Scientist: The target is a guanylate cyclase domain-containing protein from Methylomarinum sp. Ch1-1, possibly a single domain of it: MTVTFEKRAVAFVDVLGFKALVNAADANNNRAPLAELITLLSEAIPSFDATVDKSVPVSQIPRHMYVSDCIILSAPITDPAYKHYNGLSIVVMRVIQLSHLLLRAGYLIRGGISVGKTRRRGQV

The starting design is a 91-residue minibinder: MDLEEAARKFMRKMVALSEEASRARGRSMSKEERRKTNKRYVEEFLKALEEVVKEMGKFYKENPEFKPFPPAQLYKMVKEFKEFLKEFEKR

Predicted complex (target, then binder):
């Protein structure tokens, strides 16, 4: 067994005013704006994944998760099997795609990106 | 500059823009002031976007085997932001 260190690009995208949407849904029973945002995001990410060239390994497509009011994106930068792929550029493109979507929907965004080694055991 | 440096610069600009916008939204603003603030955000975002797209284009040219997107798609995103900005200029 070997501990594997993998260099990954990690980005976060945060929707300014998200708490106000949640508050409106809870306190004022006005769920439509929050539901519209959730629907927009849930439909957009699969659409963005579809824009990635078919030759790109699935392992290089950015993974995403929702944590509180953030979308966290990550993809590997180094992969011995795919030396020429760079997950950083894919993550950056995904941030651009999300930014365009959210700005057009009337939301301002926060974001950050880092590159660093992460631990993983290598099993699925 | 390399792609990692360009990406970090882009994201630092995003952080700076978002902090400025968040501070402005914490104040009472007229509808017109809010529109101007959002327009400025988009203008500065587009400048930063054009820089990172240029560096991504260089990266794809130097690494022709790495094709995560059709190259035209990068330029399409820039065009879409430019069209979006024009919507503010109709006023």
């Amino acid at each position: 067994m070997t501990v594997t260190f993998e260099k990954r690009a990690v980005a976060f995208v945060d929707v300014l005013g998200f708490k106000a949407l949640v508050n409106a849904a809870d306190a004022n029973n006005n769920r439509a704006p929050l539901a519209e945002l959730i629907t927009l995001l849930s439909e957009a990410i699969p659409s963005f994944d579809a824009t990635v060239d078919k030759s790109v390994p699935v392992s290089q497509i950015p993974r995403h998760m929702y944590v509180s009011d953030c979308i966290i994106l990550s993809a590997p930068i180094t992969d011995p099997a795919y030396k020429h792929y760079n997950g950083l550029s894919i993550v950056v493109m995904r941030v651009i795609q999300l930014s365009h979507l959210l700005l057009r929907a009337g939301y301002l965004i926060r974001g950050g990106i880092s590159v660093g080694k992460t631990r993983r055991r290598g099993q699925v | 500059m390399d792609l990692e440096e360009a990406a970090r610069k882009f994201m630092r600009k995003m952080v700076a823009l978002s902090e400025e916008a968040s501070r402005a939204r914490g104040r009472s603003m007229s509808k017109e002031e809010r529109r101007k603030t959002n327009k400025r955000y988009v203008e500065e975002f587009l400048k930063a976007l054009e820089e990172v797209v240029k560096e991504m284009g260089k990266f794809y040219k130097e690494n022709p085997e790495f094709k995560p997107f059709p190259p035209a798609q990068l330029y399409k995103m820039v065009k879409e932001f430019k069209e979006f900005l024009k919507e503010f200029e109709k006023r």

How does it sit?

Colleague: Every structure and outcome here is computed, with effects judged by how a prediction model scores the interface and nothing measured in a lab. Binder helix 1 lies against the target's L88 to I96 and its strand around G112. Helix 2 meets target I96, L103 and L108, and helix 3 follows the target helix from M93 to R104. The loop between them reaches target V52, H84 and I90.

Scientist: What happens with the binder replacements P68I and E87Y?

Colleague: P68 touches target I90 and makes a backbone hydrogen bond with D53, while E87 forms a salt bridge with target R104. The variant scores level with the start, which remains the running best. I68 meets target V52, V56 and I90, and Y87 has no stable partner. Added nonpolar contact may offset the lost polar bonds.

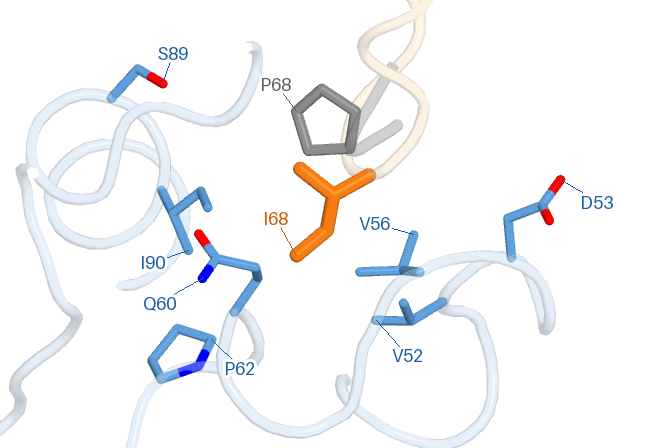
P68I, with the old side chain gray, the new one orange, and target residues including V52, D53, V56 and I90 blue. Dashes in these pictures mark polar contacts in a single prediction; a bond that most other predictions lack is treated as absent in the text.

Scientist: In helix 1, L3 rests on target S89. What about L3T?

Colleague: The model sees little difference. Threonine hydrogen-bonds to target N86 and S89, perhaps balancing hydrogen bonds lost elsewhere.

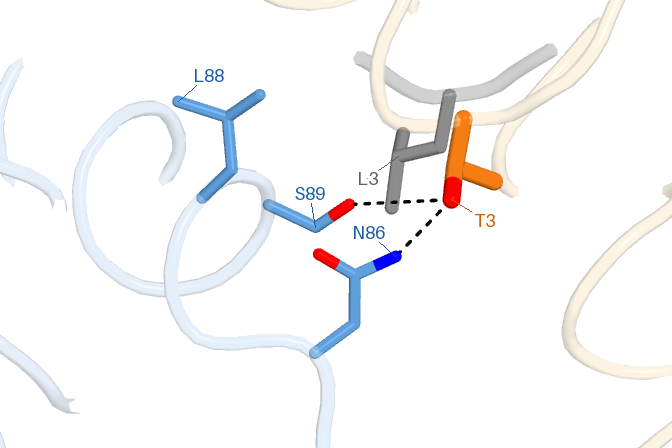
L3T beside target N86, L88 and S89.

Scientist: And L49Y, where helix 2 meets target I96?

Colleague: That scores below the running best. Tyrosine still touches I96, but binder M14 loses target V95 and binder F45 loses target S99. The larger ring may disturb the surrounding fit.

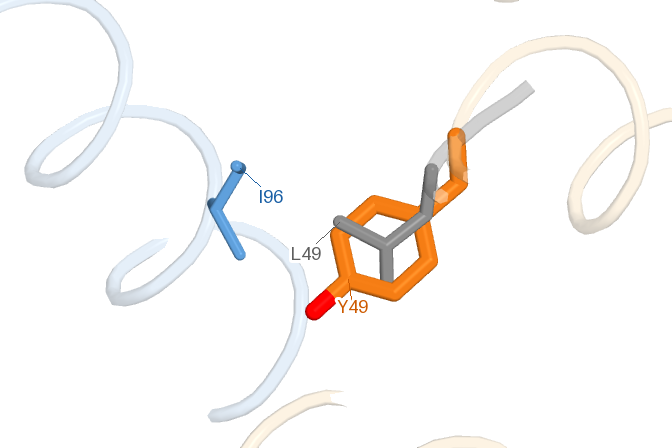
L49Y beside target I96.

Scientist: R25 grazes target L16, G106 and L108, and E65 in the loop lies against target H84. How do R25K and E65K fare together?

Colleague: About the same as the running best. K25 only brushes target L16, and K65 target H84, suggesting that neither contributes much.

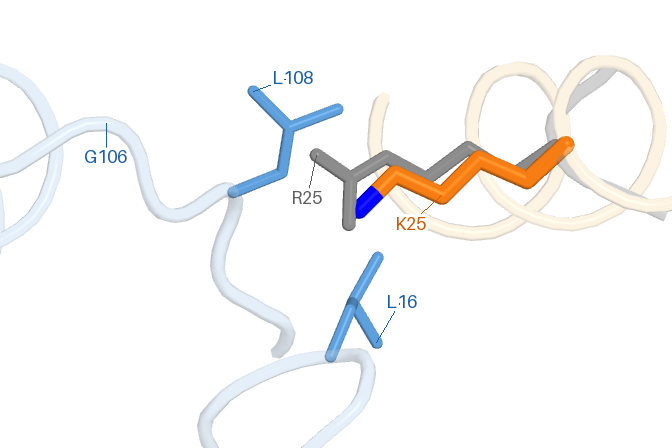
R25K with target L16, G106 and L108.

Scientist: The loop's F69 sits against target V52, I90 and M93. What does F69Y do?

Colleague: It is predicted to stabilize the complex, and the variant becomes the running best. Tyrosine keeps those partners and adds target T51, while binder M56, F59 and Y60 gain contacts. The hydroxyl plausibly suits a partly polar spot while the ring preserves the packing.

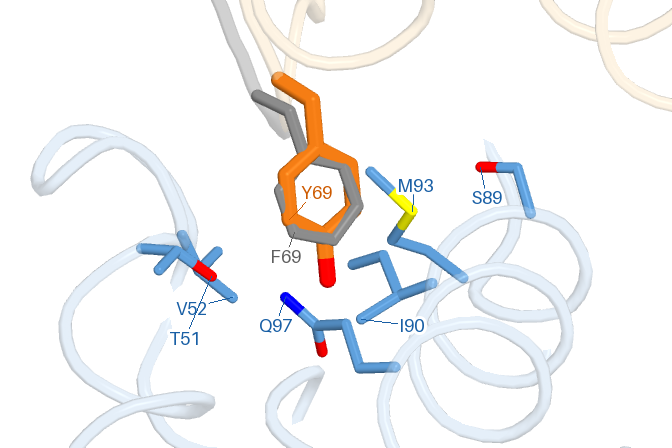
F69Y among target T51, V52, I90 and M93.

Scientist: With Y69 in place, R25 just skims target L108. What about R25L?

Colleague: The score hardly moves. Leucine settles against L108, but binder M56 and F59 lose contacts, possibly cancelling any benefit.

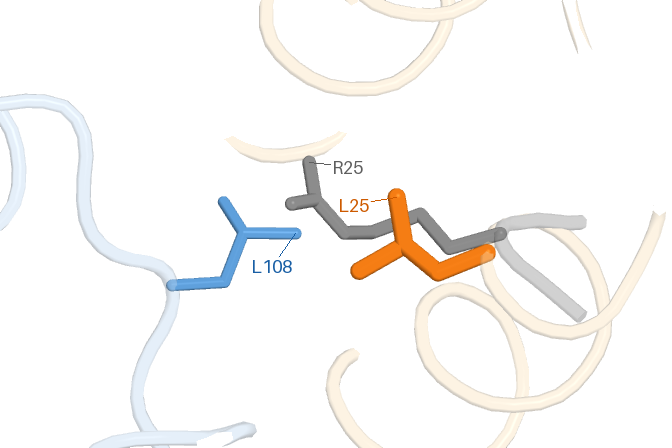
R25L beside target L108.

Scientist: L49 touches target I96, and F66 now touches target V56 and Y82. What comes of L49A with F66Y?

Colleague: The pair is inferior by the score. A49 still reaches I96, while Y66 shifts to target H84 and Y85. Alanine may fill its space poorly, but either replacement could be responsible.

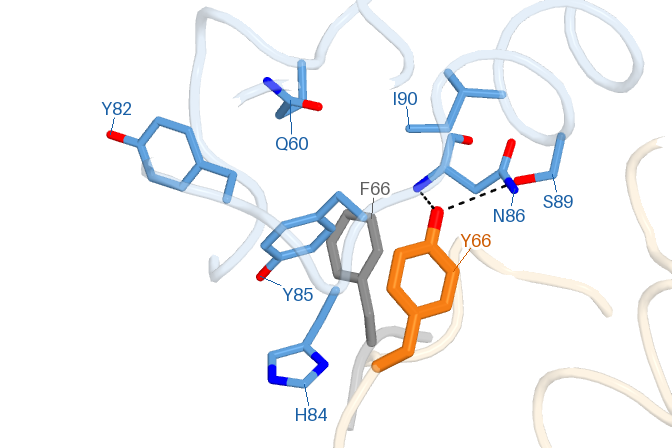
F66Y with target Y82, H84 and Y85.

Scientist: K31 in helix 2 has no lasting target contact. Does K31P matter?

Colleague: Not appreciably, by the model. Proline finds no partner either. It often disrupts helices, but may be tolerated this near the start of one.

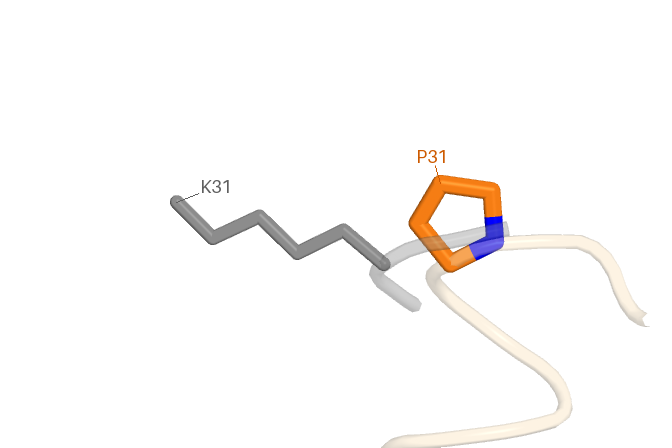
K31P, with the old binder laid onto the new pose and no target residue close enough to draw.

Scientist: What about S18A, where helix 1 rests on target R110?

Colleague: It roughly ties with the running best. Alanine keeps that contact, so the hydroxyl seems dispensable in this design.

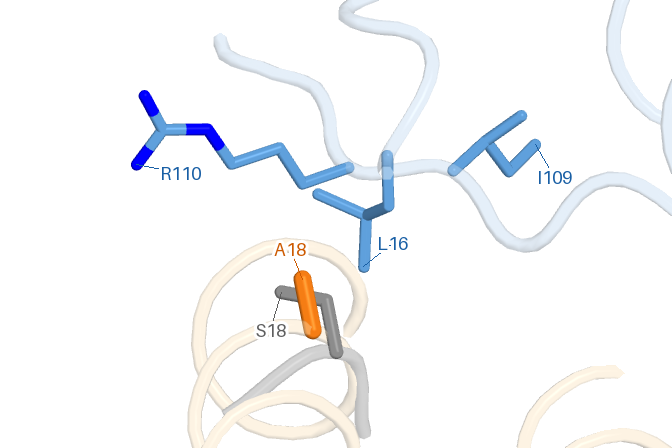
S18A near target L16, I109 and R110.

Scientist: And R25N, replacing the arginine that skims target L108?

Colleague: The prediction is essentially unchanged. Asparagine holds no target contact. With lysine and leucine also tolerated, this position looks peripheral.

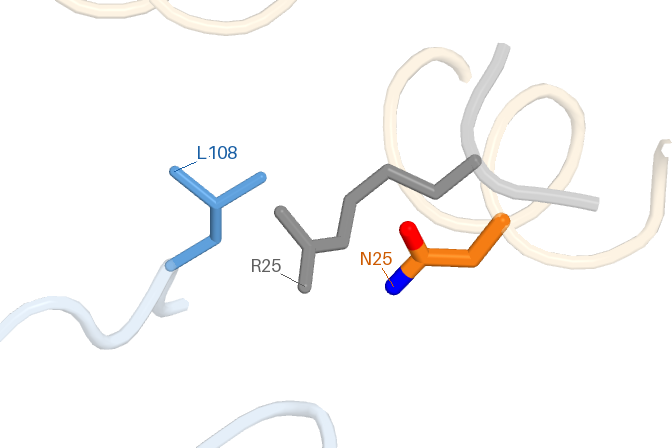
R25N with target L108.

Scientist: P68 still touches target I90 and bonds to the backbone of target D53. What does P68K do?

Colleague: That variant is less likely to bind, by the model. Lysine loses both interactions and finds no replacement partner. A flexible, charged side chain probably suits this largely nonpolar patch poorly.

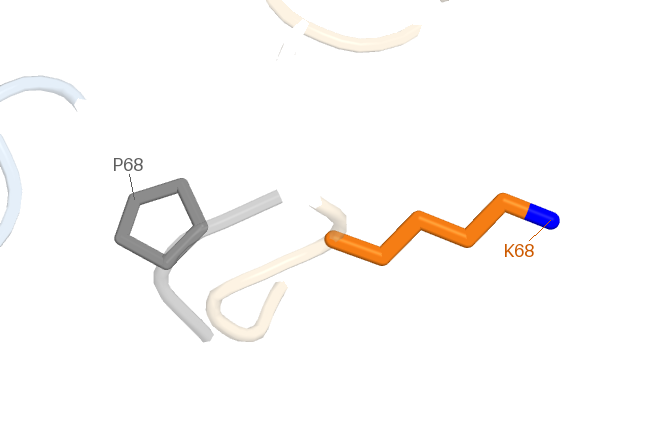
P68K, with the old binder overlaid on the new pose and no target residue near enough to show.

Scientist: And P68F, from the same contacts with target D53 and I90?

Colleague: It scores below the running best. The ring meets target V52, P62 and I90, but the backbone bond disappears and helix 1 contacts shift. Isoleucine also loses that bond in its neutral paired variant, so the ring's bulk may be the trouble.

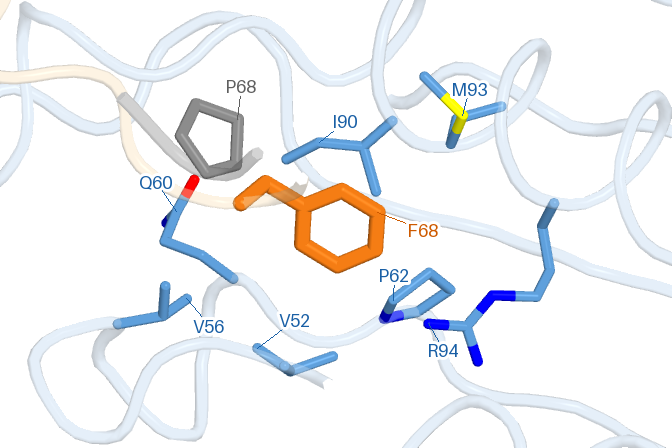
P68F among target V52, P62 and I90.

Scientist: N38 in helix 2 brushes target L108, and F81 in helix 3 lies on target S99, H100 and L103. How do N38H and F81L fare together?

Colleague: They score far above the running best, and both are carried forward. H38 hydrogen-bonds to the backbone of target L103 and nestles against L103, G106, Y107 and L108. L81 touches target H100 and R104. Histidine may anchor the binder where the target helix ends, with the smaller leucine making room, but no variant separates their effects.

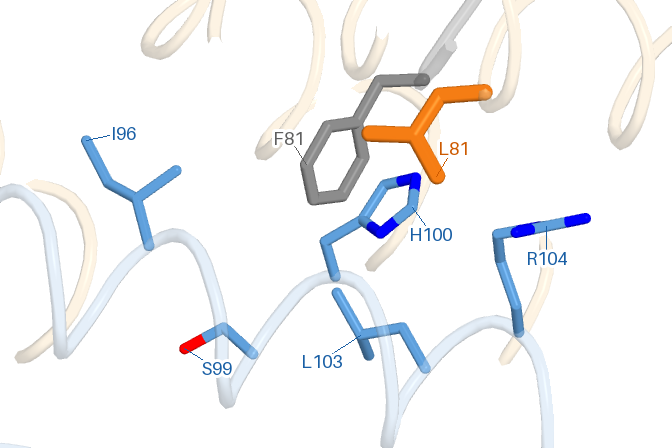
F81L with target S99, H100, L103 and R104.

Scientist: In that design, F45 contacts target S99 and L103, and M77 contacts target I96, Q97 and H100. What about F45Y with M77I?

Colleague: The combination is predicted to destabilize the complex. Both keep their partners, and binder L81 loses target R104, so the contacts explain little. Burying a hydroxyl or stiffening a side chain by branching could carry a cost.

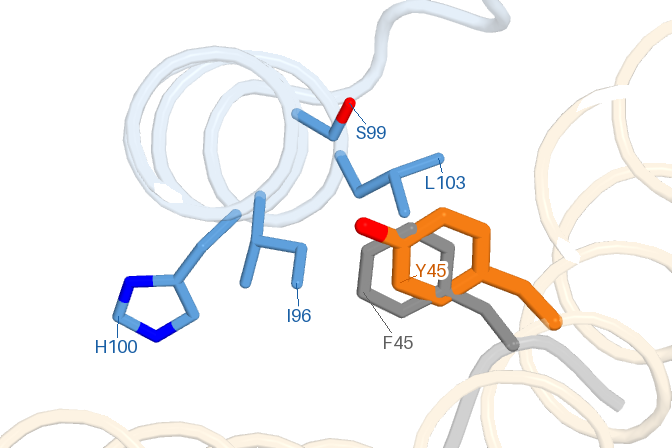
F45Y facing target I96, S99, H100 and L103.

Scientist: In helix 1, E4 touches target L88, while M11 reaches target V92, V95, G112 and I113. What follows from E4Y and M11I?

Colleague: This variant is far inferior by the score. Y4 keeps L88, but I11 retains only target I113. I suspect the shorter, branched isoleucine cannot reach between the target's helix and strand as methionine does, though E4Y may contribute.

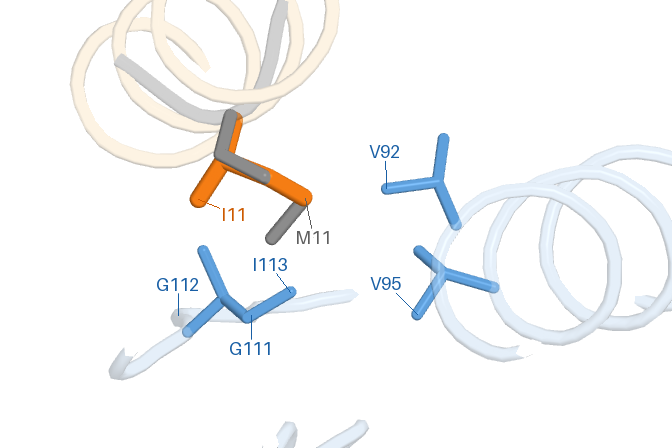
M11I with target V92, V95, G112 and I113.

Scientist: F66 now lies against target Y85, N86 and I90. And F66N?

Colleague: By the model, binding becomes less likely. Asparagine touches only target H84. A small polar side chain probably cannot cover the surface that the phenyl ring does.

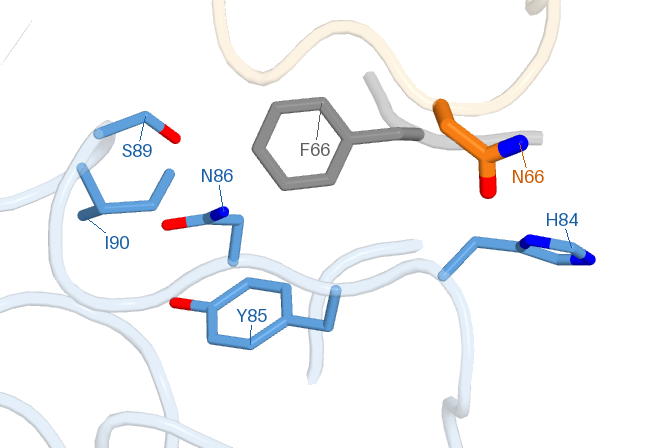
F66N near target H84, Y85, N86 and I90.

Scientist: A21 in helix 1 makes glancing contact with target L16 and L108. What does A21G do?

Colleague: It scores below the running best. Glycine grazes only L16, binder H38 loses target Y107, and binder R25 approaches the like-charged target R110. Glycine's flexibility may loosen the helix.

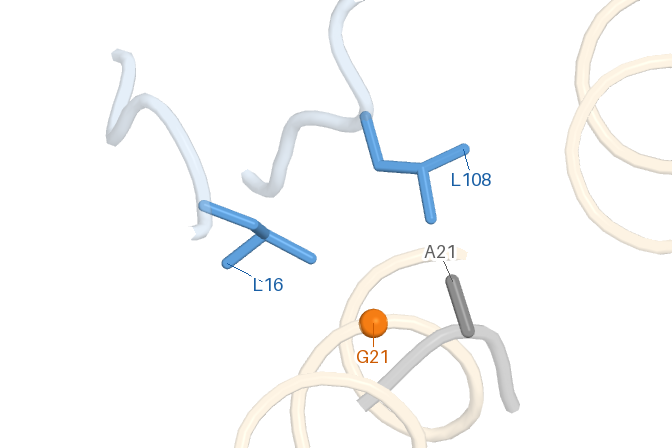
A21G beside target L16 and L108.

Scientist: Nearby, E19 has no consistent target partner. What about E19D?

Colleague: The two score about equally. Aspartate also stays off the target, which probably explains the tolerance, although binder Y69 loses a hydrogen bond to target R94.

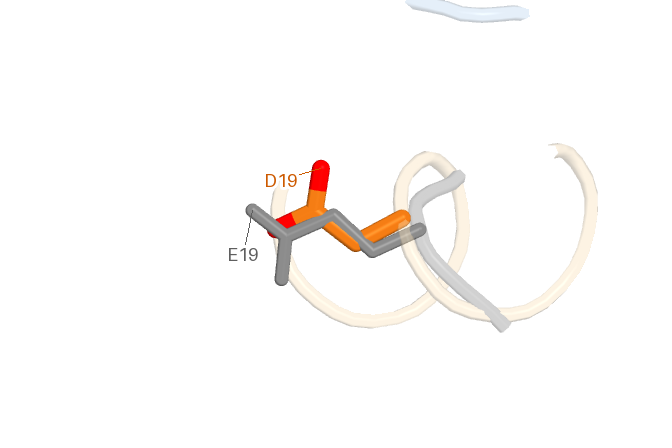
E19D, with no target residue close enough to draw.

Scientist: F45 rests on target S99 and L103, and E65 brushes target K83 and H84. How about F45W with E65Y?

Colleague: Together they are predicted to destabilize the complex greatly. W45 adds target I96 and H100, Y65 has no stable partner, and binder S18 loses a hydrogen bond to the backbone of target G111. Despite its extra contacts, tryptophan may crowd the interface, though its effect is not isolated.

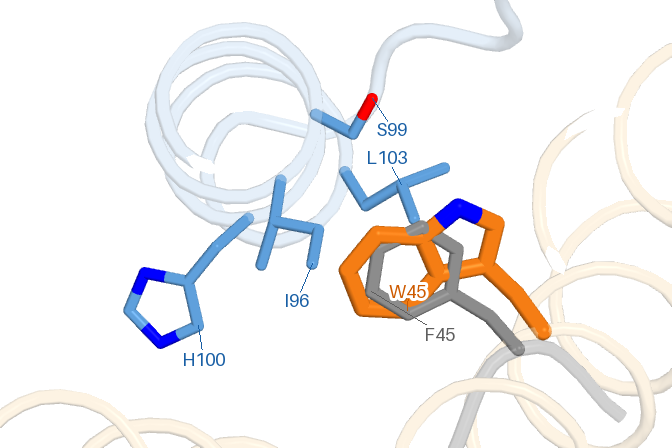
F45W facing target I96, S99, H100 and L103.

Scientist: Which design is best overall?

Colleague: The one carrying N38H, F69Y and F81L, which scores far above the start and has a confidently predicted interface: MDLEEAARKFMRKMVALSEEASRARGRSMSKEERRKTHKRYVEEFLKALEEVVKEMGKFYKENPEFKPYPPAQLYKMVKELKEFLKEFEKR

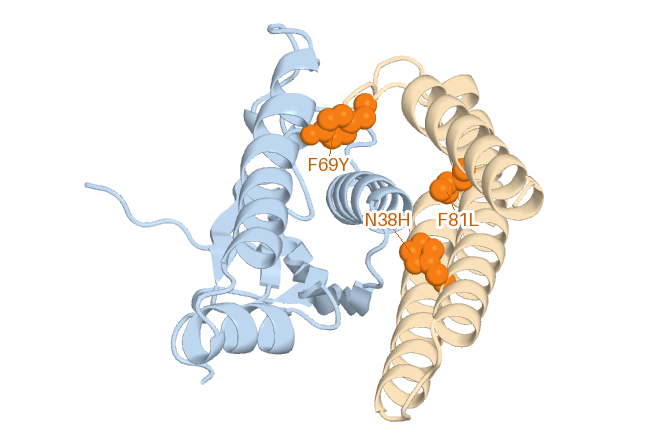
The final complex, with the target pale blue, the binder pale orange and the side chains changed from the start as orange spheres.

Scientist: So what does this target want from a binder?

Colleague: The predictions favor closely fitted nonpolar side chains along the target helix from L88 to R104. Binder M11 and M14 reach between that helix and the neighboring strand, while F10, F45, L49 and M77 cover the stretch around target I96, S99 and L103. At the helix's end they favor binder H38 together with L81, with H38 and Y41 hydrogen-bonding to the target backbone. In the binder loop they favor phenylalanine at 66, proline over lysine or phenylalanine at 68, and tyrosine at 69, which in the final design touches target M93 and hydrogen-bonds to R94.

Binder positions 3, 18, 19, 25 and 31 tolerate the replacements tried. The predictions argue against tyrosine at 49, glycine at 21 and asparagine at 66 and, from paired replacements only, against isoleucine at 11 or a larger ring at 45. Fit appears to matter more than simply touching more of the target.